The starting design was an 82-residue minibinder of four helices, modelled against a mostly helical patch of a DUF3572 domain-containing protein from Hyphomicrobiales. All structures and binding effects described here were computed, and none was measured.

Target sequence: MQKRPEMQKIAAADPQEVAIAILGWLANEPDMLGRFLALSGVAPIDLRAHMADPGFQAGLLDFVMQDEPSLMTFCEVSGFAPEAVAAAWNKLSGPGLASGEY

Starting design: MTKKEAIKKLKKELKESVKQAKENNDSKEELFILAPTLFAWAKNVLGISIEDRKKIIKKYAKKESKDLLEAYEKFLKLLKKQ

Folding the sequences together gives this model.
């Protein structure tokens, strides 16, 4: 009996993969999506190109990490563990340069 | 920004987004992200009313992109279920 490989998402919490999942989740949250787009200054046509930008990825993670209910809801629908999301966020924020300090 | 200027920008963004989606052979799942993105952006950046956003985006998608129209209507069903 063959195992399905979809379980590997949680074990490979690459920050870009987490950010893409956050954006997919925001597609179902149009008010939140719109606020994020207004804050980021990114037009819809440019969204794909910006997904490779670590700063844009960090912004998505910051947006989810701002409050525990949003983080928990995202984790519930995505299958990522909260620790994996926090680890991805820490990789993009790095020691000594945390974007969420202010 | 005037209402007319905002609608003109929305139509321009729709045209460019559909052109890029066709050039990239975007999947239905990618279009499902694009449709709510256009809808939300038009509200929060351009300030366009919900009725004008529905009308303009649906009309353009119907005319230019069957796959985008399908993605847009799927998005509206999910929006009502919330």
């Amino acid at each position: 009996m063959q195992k399905r490989p979809e379980m590997q998402k949680i074990a490979a919490a690459d920050p870009q993969e987490v950010a893409i999942a956050i954006l997919g989740w925001l597609a179902n949250e149009p008010d939140m999506l719109g606020r994020f787009l207004a804050l980021s200054g990114v037009a819809p046509i440019d969204l794909r190109a910006h997904m490779a930008d670590p700063g844009f990825q960090a912004g998505l993670l910051d947006f989810v990490m701002q409050d525990e209910p949003s983080l928990m809801t995202f984790c519930e629908v995505s299958g990522f563990a909260p620790e994996a999301v926090a680890a991805a966020w820490n990789k993009l924020s790095g020691p000594g340069l945390a974007s969420g300090e202010y | 920004m005037t209402k007319k200027e905002a609608i003109k920008k929305l139509k321009k963004e729709l045209k460019e987004s559909v052109k890029q989606a066709k050039e990239n052979n975007d999947s239905k799942e990618e279009l499902f992200i694009l449709a709510p993105t256009l809808f939300a952006w038009a509200k929060n950046v351009l300030g366009i009313s919900i009725e004008d956003r529905k009308k303009i985006i649906k009309k353009y998608a119907k005319k230019e992109s069957k796959d985008l129209l399908e993605a847009y209507e799927k998005f509206l069903k999910l929006l009502k279920k919330q």

The binder's second helix lay across a largely nonpolar surface that included target Leu23, Ala27, Leu33, Leu37 and Pro44, with binder Lys43 forming a salt bridge to target Asp31. The first helix met target Pro44, Ile45 and Arg48, and Asp26 in the following binder loop paired with that arginine. The fourth helix rested against target Pro30. Each new design was made from the best one so far, called the working design, and all edits were to the binder.

## Design 1: position 36

The first edit changed proline 36 to threonine in the second helix, where the proline had rested on target Ala27. The design was predicted to bind far better and became the working design. Thr36 kept that contact, hydrogen-bonded to the backbone of target Ala27 and reached target Leu33. Binder Phe32 also met target Ala27, and binder Gln20 bonded to the backbone of target Ile45. Adding a hydroxyl while removing a proline from a helix may have improved the seating.

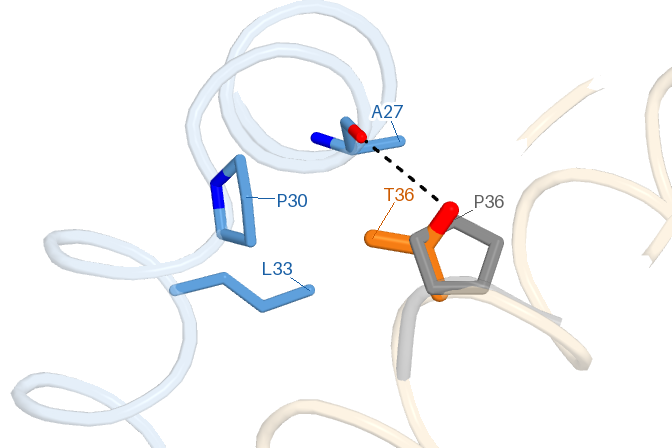
Proline 36 to threonine near target Ala27, Pro30 and Leu33, with the old side chain gray, the new one orange and target residues blue. The close-ups each come from a single predicted structure, whose polar contacts are dashed; only those that persist from model to model count as bonds in the text.

## Design 2: positions 30, 34, 40 and 79

The edits were glutamate 30 to aspartate, leucine 34 to aspartate, alanine 40 to glycine and leucine 79 to tyrosine. Ala40 had packed against target Leu33, while the other three had grazed target Arg48, Pro44 and Pro30, respectively. The calculation strongly disfavored the set. Both aspartates engaged target Arg48 and Tyr79 met target Pro30, but binder positions 36 and 40 lost their packing against target Leu33. The new polar contacts probably did not repay the loss of nonpolar surface.

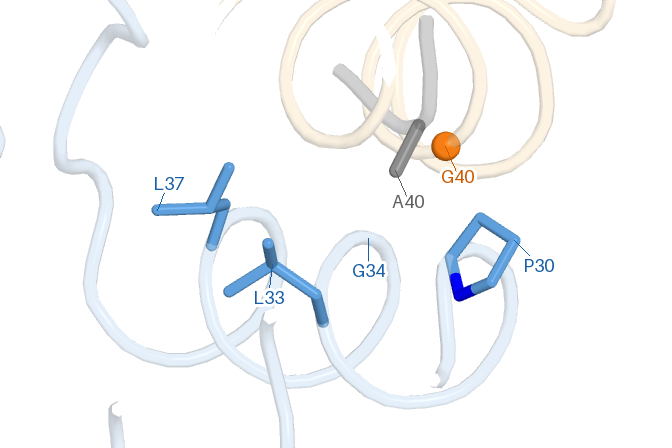
Alanine 40 to glycine near target Pro30, Leu33, Gly34 and Leu37.

## Design 3: position 41

Changing tryptophan 41 to isoleucine replaced a second-helix ring that had covered target Leu37, Ala43 and Pro44. The result was expected to be a much weaker binder. It could not be placed reliably on the target. A small branched side chain presumably could not span the surface that the broad indole had covered.

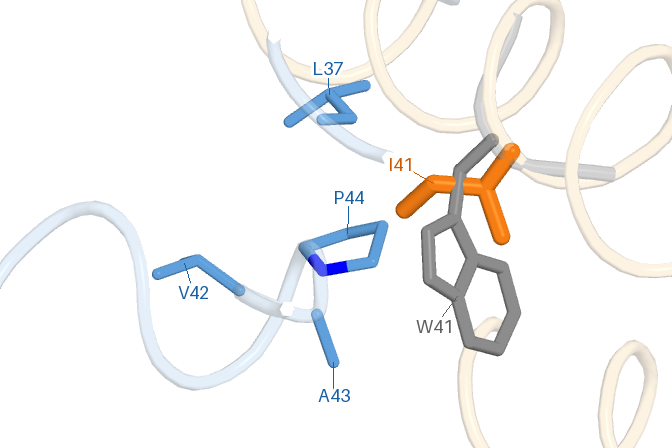
Tryptophan 41 to isoleucine, overlaid on the earlier pose, near target Leu37, Ala43 and Pro44.

## Design 4: position 13

In the first helix, the edit was glutamate 13 to tyrosine. Glu13 had lain against target Pro44 and Ile45 and hydrogen-bonded to the latter's backbone. Binding was predicted to be far worse, with no dependable pose. The rigid ring may have been too large for this close approach to the target backbone.

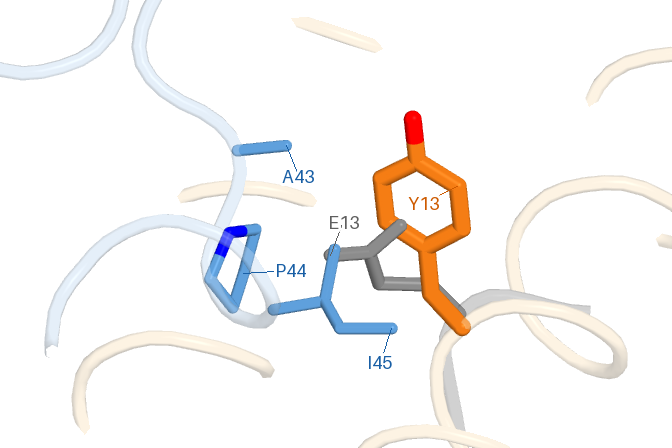
Glutamate 13 to tyrosine beside target Ala43, Pro44 and Ile45.

## Design 5: positions 20, 40, 41 and 45

This design combined glutamine 20 to aspartate, alanine 40 to glycine, tryptophan 41 to phenylalanine and valine 45 to proline. Gln20 had touched target Ile45 and Arg48, and the others had covered target Leu33, Leu37, Ala38, Ala43 and Pro44. The combination was predicted to be highly deleterious, and its placement was uncertain. A smaller ring and two helix-weakening residues were plausible causes.

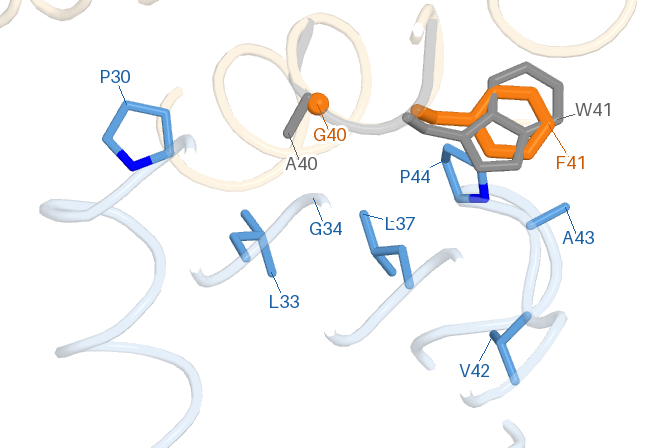
Tryptophan 41 to phenylalanine and alanine 40 to glycine, overlaid on the earlier pose, near target Leu33, Leu37 and Pro44.

## Design 6: positions 33, 37, 38 and 44

The second helix received isoleucine 33 to valine, threonine 37 to methionine, leucine 38 to glutamate and asparagine 44 to serine. The old residues had contacted target Leu23, Gly34, Leu37 and Pro44. The design was predicted to bind much worse. All those contacts persisted and Met37 added target Leu47, so the contacts did not explain the result. Placing charged Glu38 against target Pro44 was one possible cost.

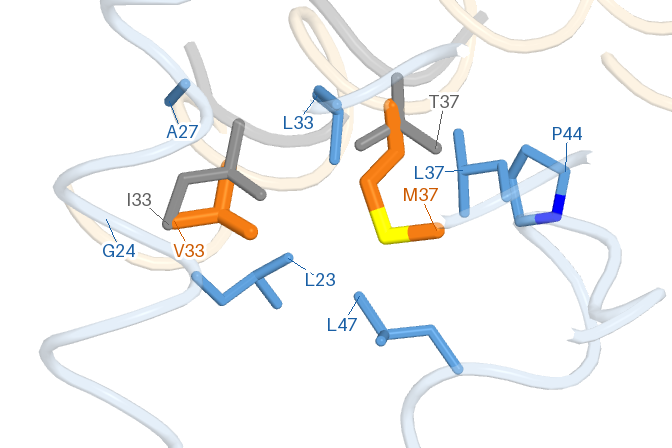
Threonine 37 to methionine and isoleucine 33 to valine near target Leu23, Leu37, Pro44 and Leu47.

## Design 7: position 20

The edit was glutamine 20 to tryptophan. Gln20 had packed against target Ile45 and Arg48 and bonded to the isoleucine's backbone. The calculation disfavored the change. Trp20 kept the packing and reached target Ala49, but the hydrogen bond disappeared, and binder Glu16 and Asn24 lost their target contacts. The bulky ring may have held its neighbors away from the surface.

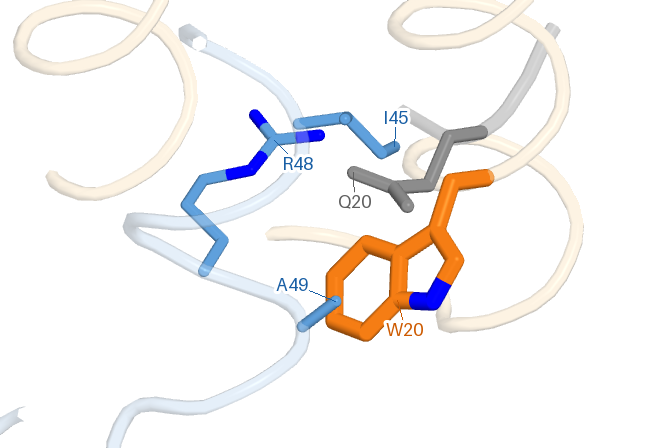
Glutamine 20 to tryptophan beside target Ile45, Arg48 and Ala49.

## Design 8: positions 62 and 72

Lysine 62 to arginine and tyrosine 72 to phenylalanine altered the third and fourth helices, at positions without lasting target contact. The pair was predicted to be beneficial and was carried forward. Neither new residue engaged the target steadily, so any benefit was presumably indirect, perhaps through the binder's own fold.

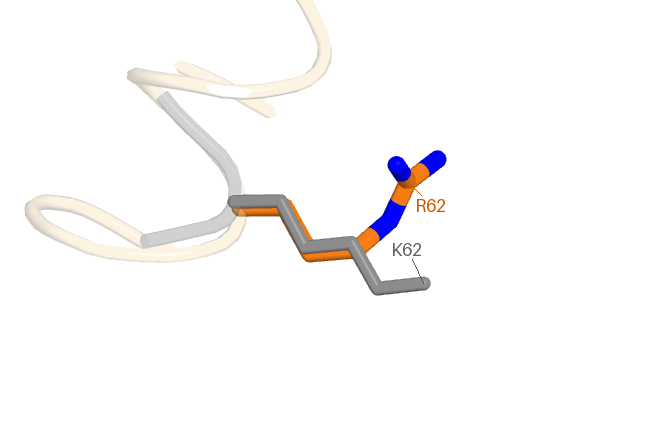
Lysine 62 to arginine, with no target residue close enough to be drawn.

## Design 9: position 40

Alanine 40 to glycine was made alone, removing the methyl group that had touched target Leu33. This design was expected to be a weaker binder. Gly40 only brushed target Pro30 and Gly34, although binder Asn44 gained contact with target Arg35. In this setting, lost packing and a more flexible helix probably outweighed that gain.

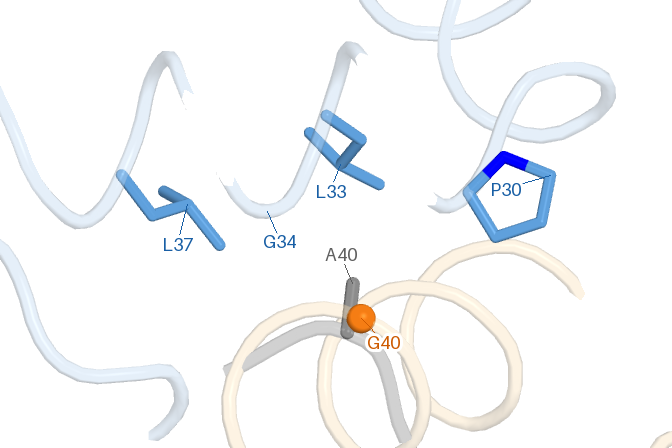
Alanine 40 to glycine beside target Pro30, Leu33, Gly34 and Leu37.

## Design 10: positions 13, 20, 32 and 37

The edits were glutamate 13 to glutamine, glutamine 20 to arginine, phenylalanine 32 to arginine and threonine 37 to asparagine. The first two positions had held target Pro44, Ile45 and Arg48, and the others target Ala27, Leu37 and Pro44. The calculation strongly disfavored the design and found no reliable pose. Arg20 may have repelled target Arg48, while Arg32 and Asn37 likely suited their nonpolar surroundings poorly.

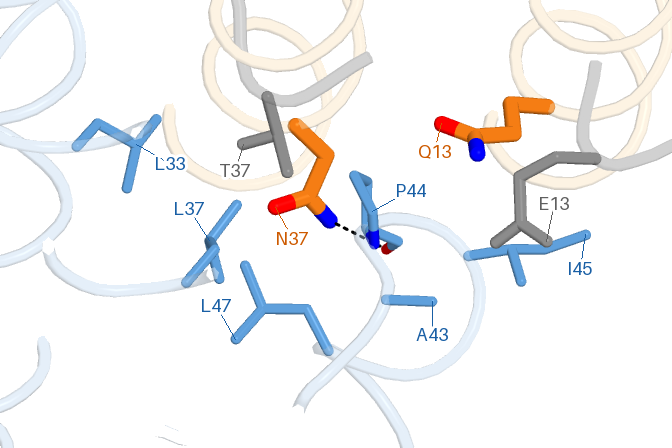
Threonine 37 to asparagine and glutamate 13 to glutamine near target Leu37, Pro44 and Ile45.

## Design 11: positions 38, 40, 41 and 79

Leucine 38 to phenylalanine came with alanine 40 to valine, tryptophan 41 to isoleucine and leucine 79 to valine. The first three had covered target Leu33, Leu37, Ala43 and Pro44, while Leu79 had skimmed target Pro30. Binding was predicted to be much worse, and the pose was unresolved. The tryptophan edit had been very costly alone and could have sufficed here.

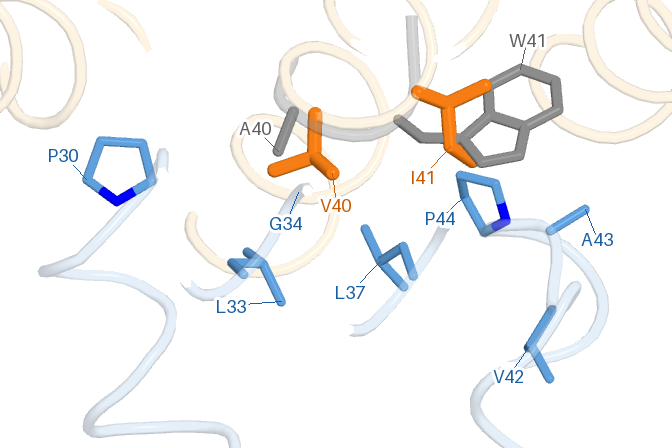
Alanine 40 to valine and tryptophan 41 to isoleucine, overlaid on the earlier pose, near target Leu33, Leu37 and Pro44.

## Design 12: positions 13 and 33

This design paired glutamate 13 to glutamine with isoleucine 33 to lysine. Glu13 had met target Pro44 and Ile45, and Ile33 had met target Leu23. The pair was predicted to be deleterious. Gln13 reproduced the glutamate's contacts, hydrogen bond included, whereas Lys33 left target Leu23 and scarcely reached target Ala27. A charge facing that nonpolar patch was the likelier cause.

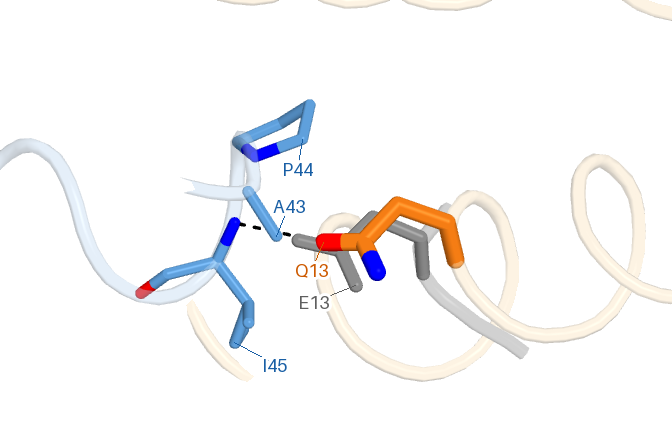
Glutamate 13 to glutamine beside target Ala43, Pro44 and Ile45.

## Design 13: positions 13, 20, 32 and 36

The edits were glutamate 13 to leucine, glutamine 20 to tyrosine, phenylalanine 32 to valine and threonine 36 to valine. Glu13 and Gln20 had both bonded to the backbone of target Ile45, while Phe32 and Thr36 had leaned on target Ala27. The result was expected to be a far weaker binder and had no trustworthy pose. Leu13's lack of a hydrogen-bonding side chain and Tyr20's bulk may both have contributed.

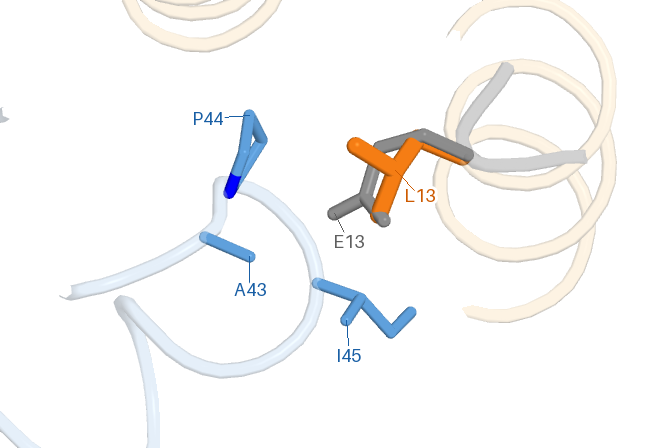
Glutamate 13 to leucine, overlaid on the earlier pose, near target Ala43, Pro44 and Ile45.

## Design 14: positions 24, 33, 37 and 40

Asparagine 24 to glutamate was combined with isoleucine 33 to phenylalanine, threonine 37 to alanine and alanine 40 to glycine. In order, the old residues had touched target Arg48, Leu23, Leu37 with Pro44, and Leu33. The calculation favored the set, which became the working design.

Phe33 spread across target Leu23, Ala27, Leu33 and Leu47. Glu24 stayed on target Arg48, Ala37 kept only target Pro44, and Gly40 made little contact, while binder Asn44 gained hydrogen bonds to target Asp31. The ring may have used room freed by the smaller residues and covered target Leu33 in place of Ala40. That would explain why a glycine disfavored alone was acceptable here, although the edits' shares could not be separated.

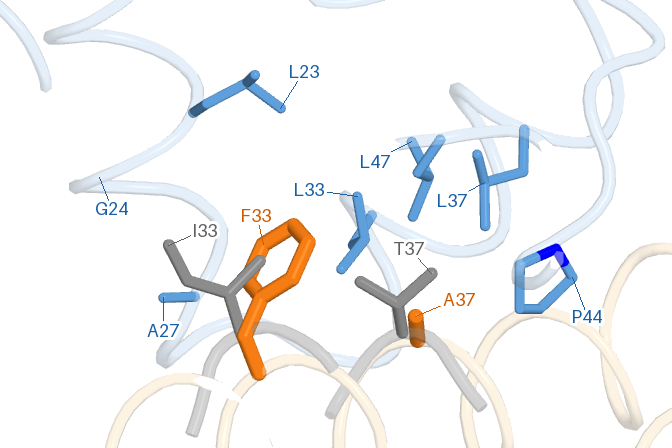
Isoleucine 33 to phenylalanine and threonine 37 to alanine among target Leu23, Ala27, Leu33, Pro44 and Leu47.

## Design 15: positions 37, 43, 44 and 45

The edits were alanine 37 to methionine, lysine 43 to asparagine, asparagine 44 to tryptophan and valine 45 to tyrosine. Ala37 and Val45 had touched target Pro44 and Ala38, respectively, while Lys43 and Asn44 had held target Asp31. The design was predicted to bind far worse. Trp44 retained the hydrogen bonds, but the lysine's salt bridge vanished and Tyr45 hardly met target Ala38. Met37 reached target Leu33 and Leu47, possibly crowding binder Phe33.

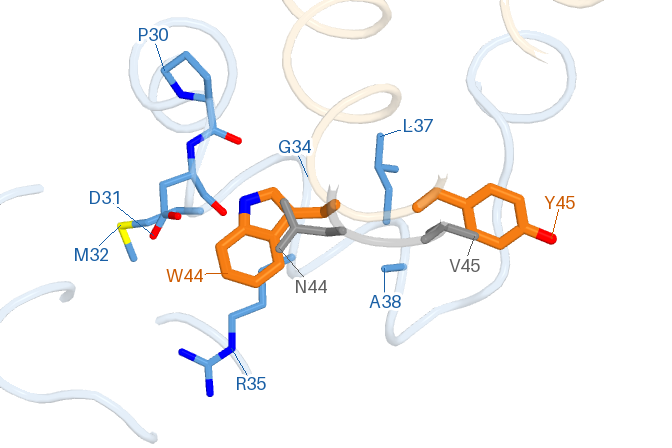
Asparagine 44 to tryptophan and valine 45 to tyrosine near target Asp31, Gly34, Arg35 and Ala38.

## Design 16: positions 13, 36, 40 and 44

This design combined glutamate 13 to methionine, threonine 36 to tyrosine, glycine 40 to leucine and asparagine 44 to glutamate. Gly40 had grazed target Pro30 and Gly34, and the others had hydrogen-bonded to target Ile45, Ala27 and Asp31, respectively. The edits were predicted to be strongly deleterious, leaving no clear pose. Tyr36 and Leu40 probably did not fit where the helices ran close, and Glu44 may have repelled target Asp31.

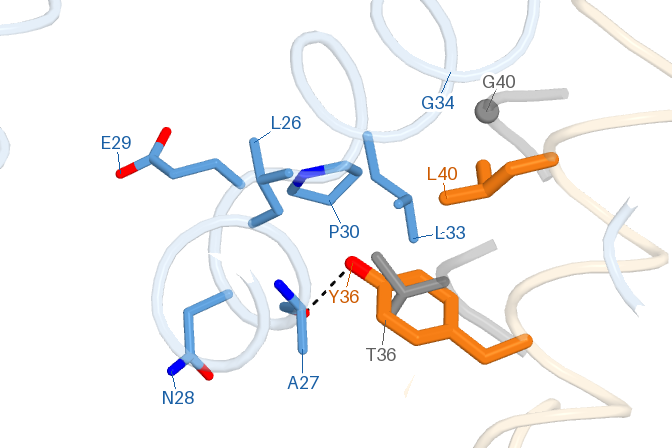
Threonine 36 to tyrosine and glycine 40 to leucine near target Ala27, Pro30, Leu33 and Gly34.

## Design 17: positions 20 and 68

Glutamine 20 to glutamate came with leucine 68 to phenylalanine. Gln20 had packed against target Ile45 and bonded to its backbone, while Leu68 in the fourth helix had no steady target partner. The design was expected to be a stronger binder, and both edits were kept. Glu20 lost the hydrogen bond but stayed on target Ile45 and formed a salt bridge with target Arg48. That charge pairing was the likely benefit, though Phe68, also without steady target contact, could have helped the fold.

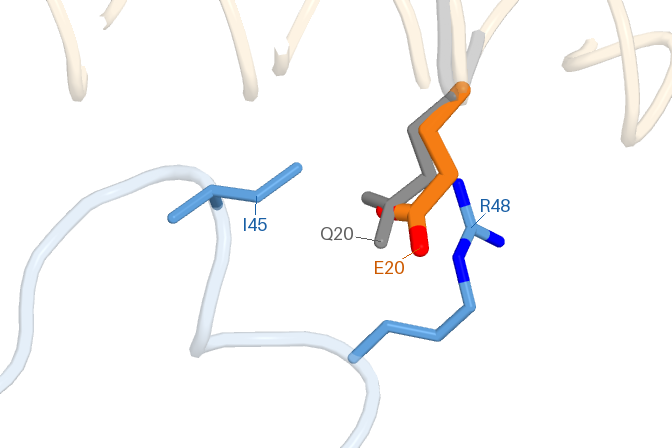
Glutamine 20 to glutamate beside target Ile45 and Arg48.

## Design 18: position 44

Asparagine 44 to tyrosine replaced a residue that had hydrogen-bonded to target Asp31 and touched target Gly34 and Arg35. The edit was predicted to be neutral and was not carried forward. Tyr44 lay against all three residues without the hydrogen bonds, suggesting that ring packing compensated or that those bonds had contributed little.

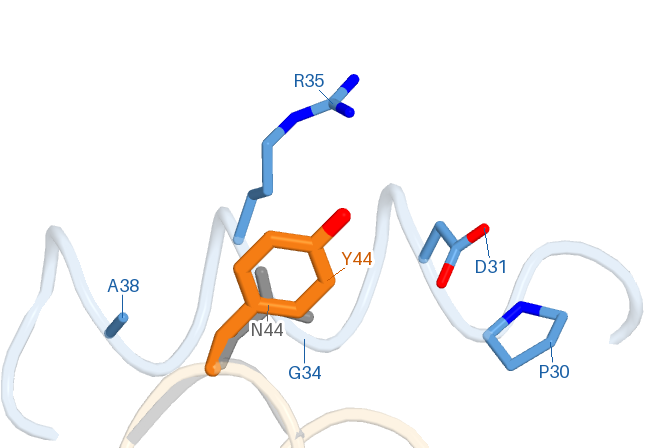
Asparagine 44 to tyrosine near target Asp31, Gly34 and Arg35.

## Design 19: positions 33 and 40

Phenylalanine 33 to isoleucine and glycine 40 to alanine restored two starting residues. Phe33 had spanned target Leu23, Ala27, Leu33 and Leu47, while Gly40 had brushed target Pro30 and Gly34. The calculation strongly disfavored the reversal. Ile33 reached only target Leu23, Ala40 met target Pro30, and binder Asn44 lost part of its hold. Since alanine had been preferred to glycine in design 9, losing the ring was the likelier cause, although the surroundings had since changed.

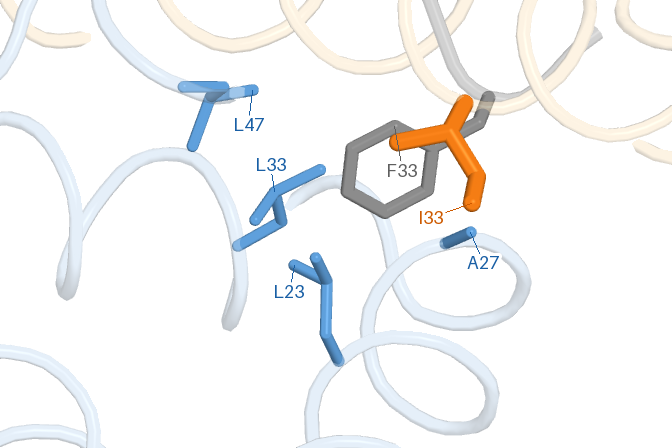
Phenylalanine 33 to isoleucine among target Leu23, Ala27, Leu33 and Leu47.

## What the target wants from a binder

Design 17 was the best overall, with a confidently modelled interface, and was predicted to bind far better than the starting design. Its new residues were Glu20, Glu24, Phe33, Thr36, Ala37, Gly40, Arg62, Phe68 and Phe72.

Final design: MTKKEAIKKLKKELKESVKEAKEENDSKEELFFLATALFGWAKNVLGISIEDRKKIIKKYARKESKDFLEAFEKFLKLLKKQ

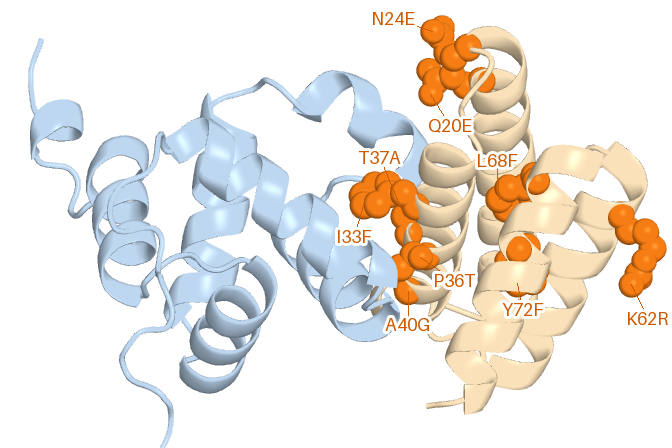
The final complex, with the target pale blue, the binder pale orange and side chains that differ from the start as orange spheres.

The predictions favored a second helix with two aromatic anchors: Phe33 among target Leu23, Ala27, Leu33 and Leu47, and Trp41 across target Leu37, Ala43 and Pro44. Between them they favored compact residues, with Thr36 near the backbone of target Ala27. Single edits supported Thr36 and Trp41, whereas Phe33, Ala37 and Gly40 were favored only within a group.

Around that core, the calculation favored polar residues matched to the target: binder Glu13 at the backbone of target Ile45, binder Glu20 and Asp26 beside target Arg48, and binder Lys43 opposite target Asp31. Binder position 44 accepted asparagine or tyrosine.

The predictions argued against large rings at binder positions 13 and 20, shrinking Trp41, and introducing Gly40 alone. Less certainly, because those edits came in groups, they also disfavored bulk at positions 36, 37 and 40, charge at positions 33 and 38, and proline within the second helix.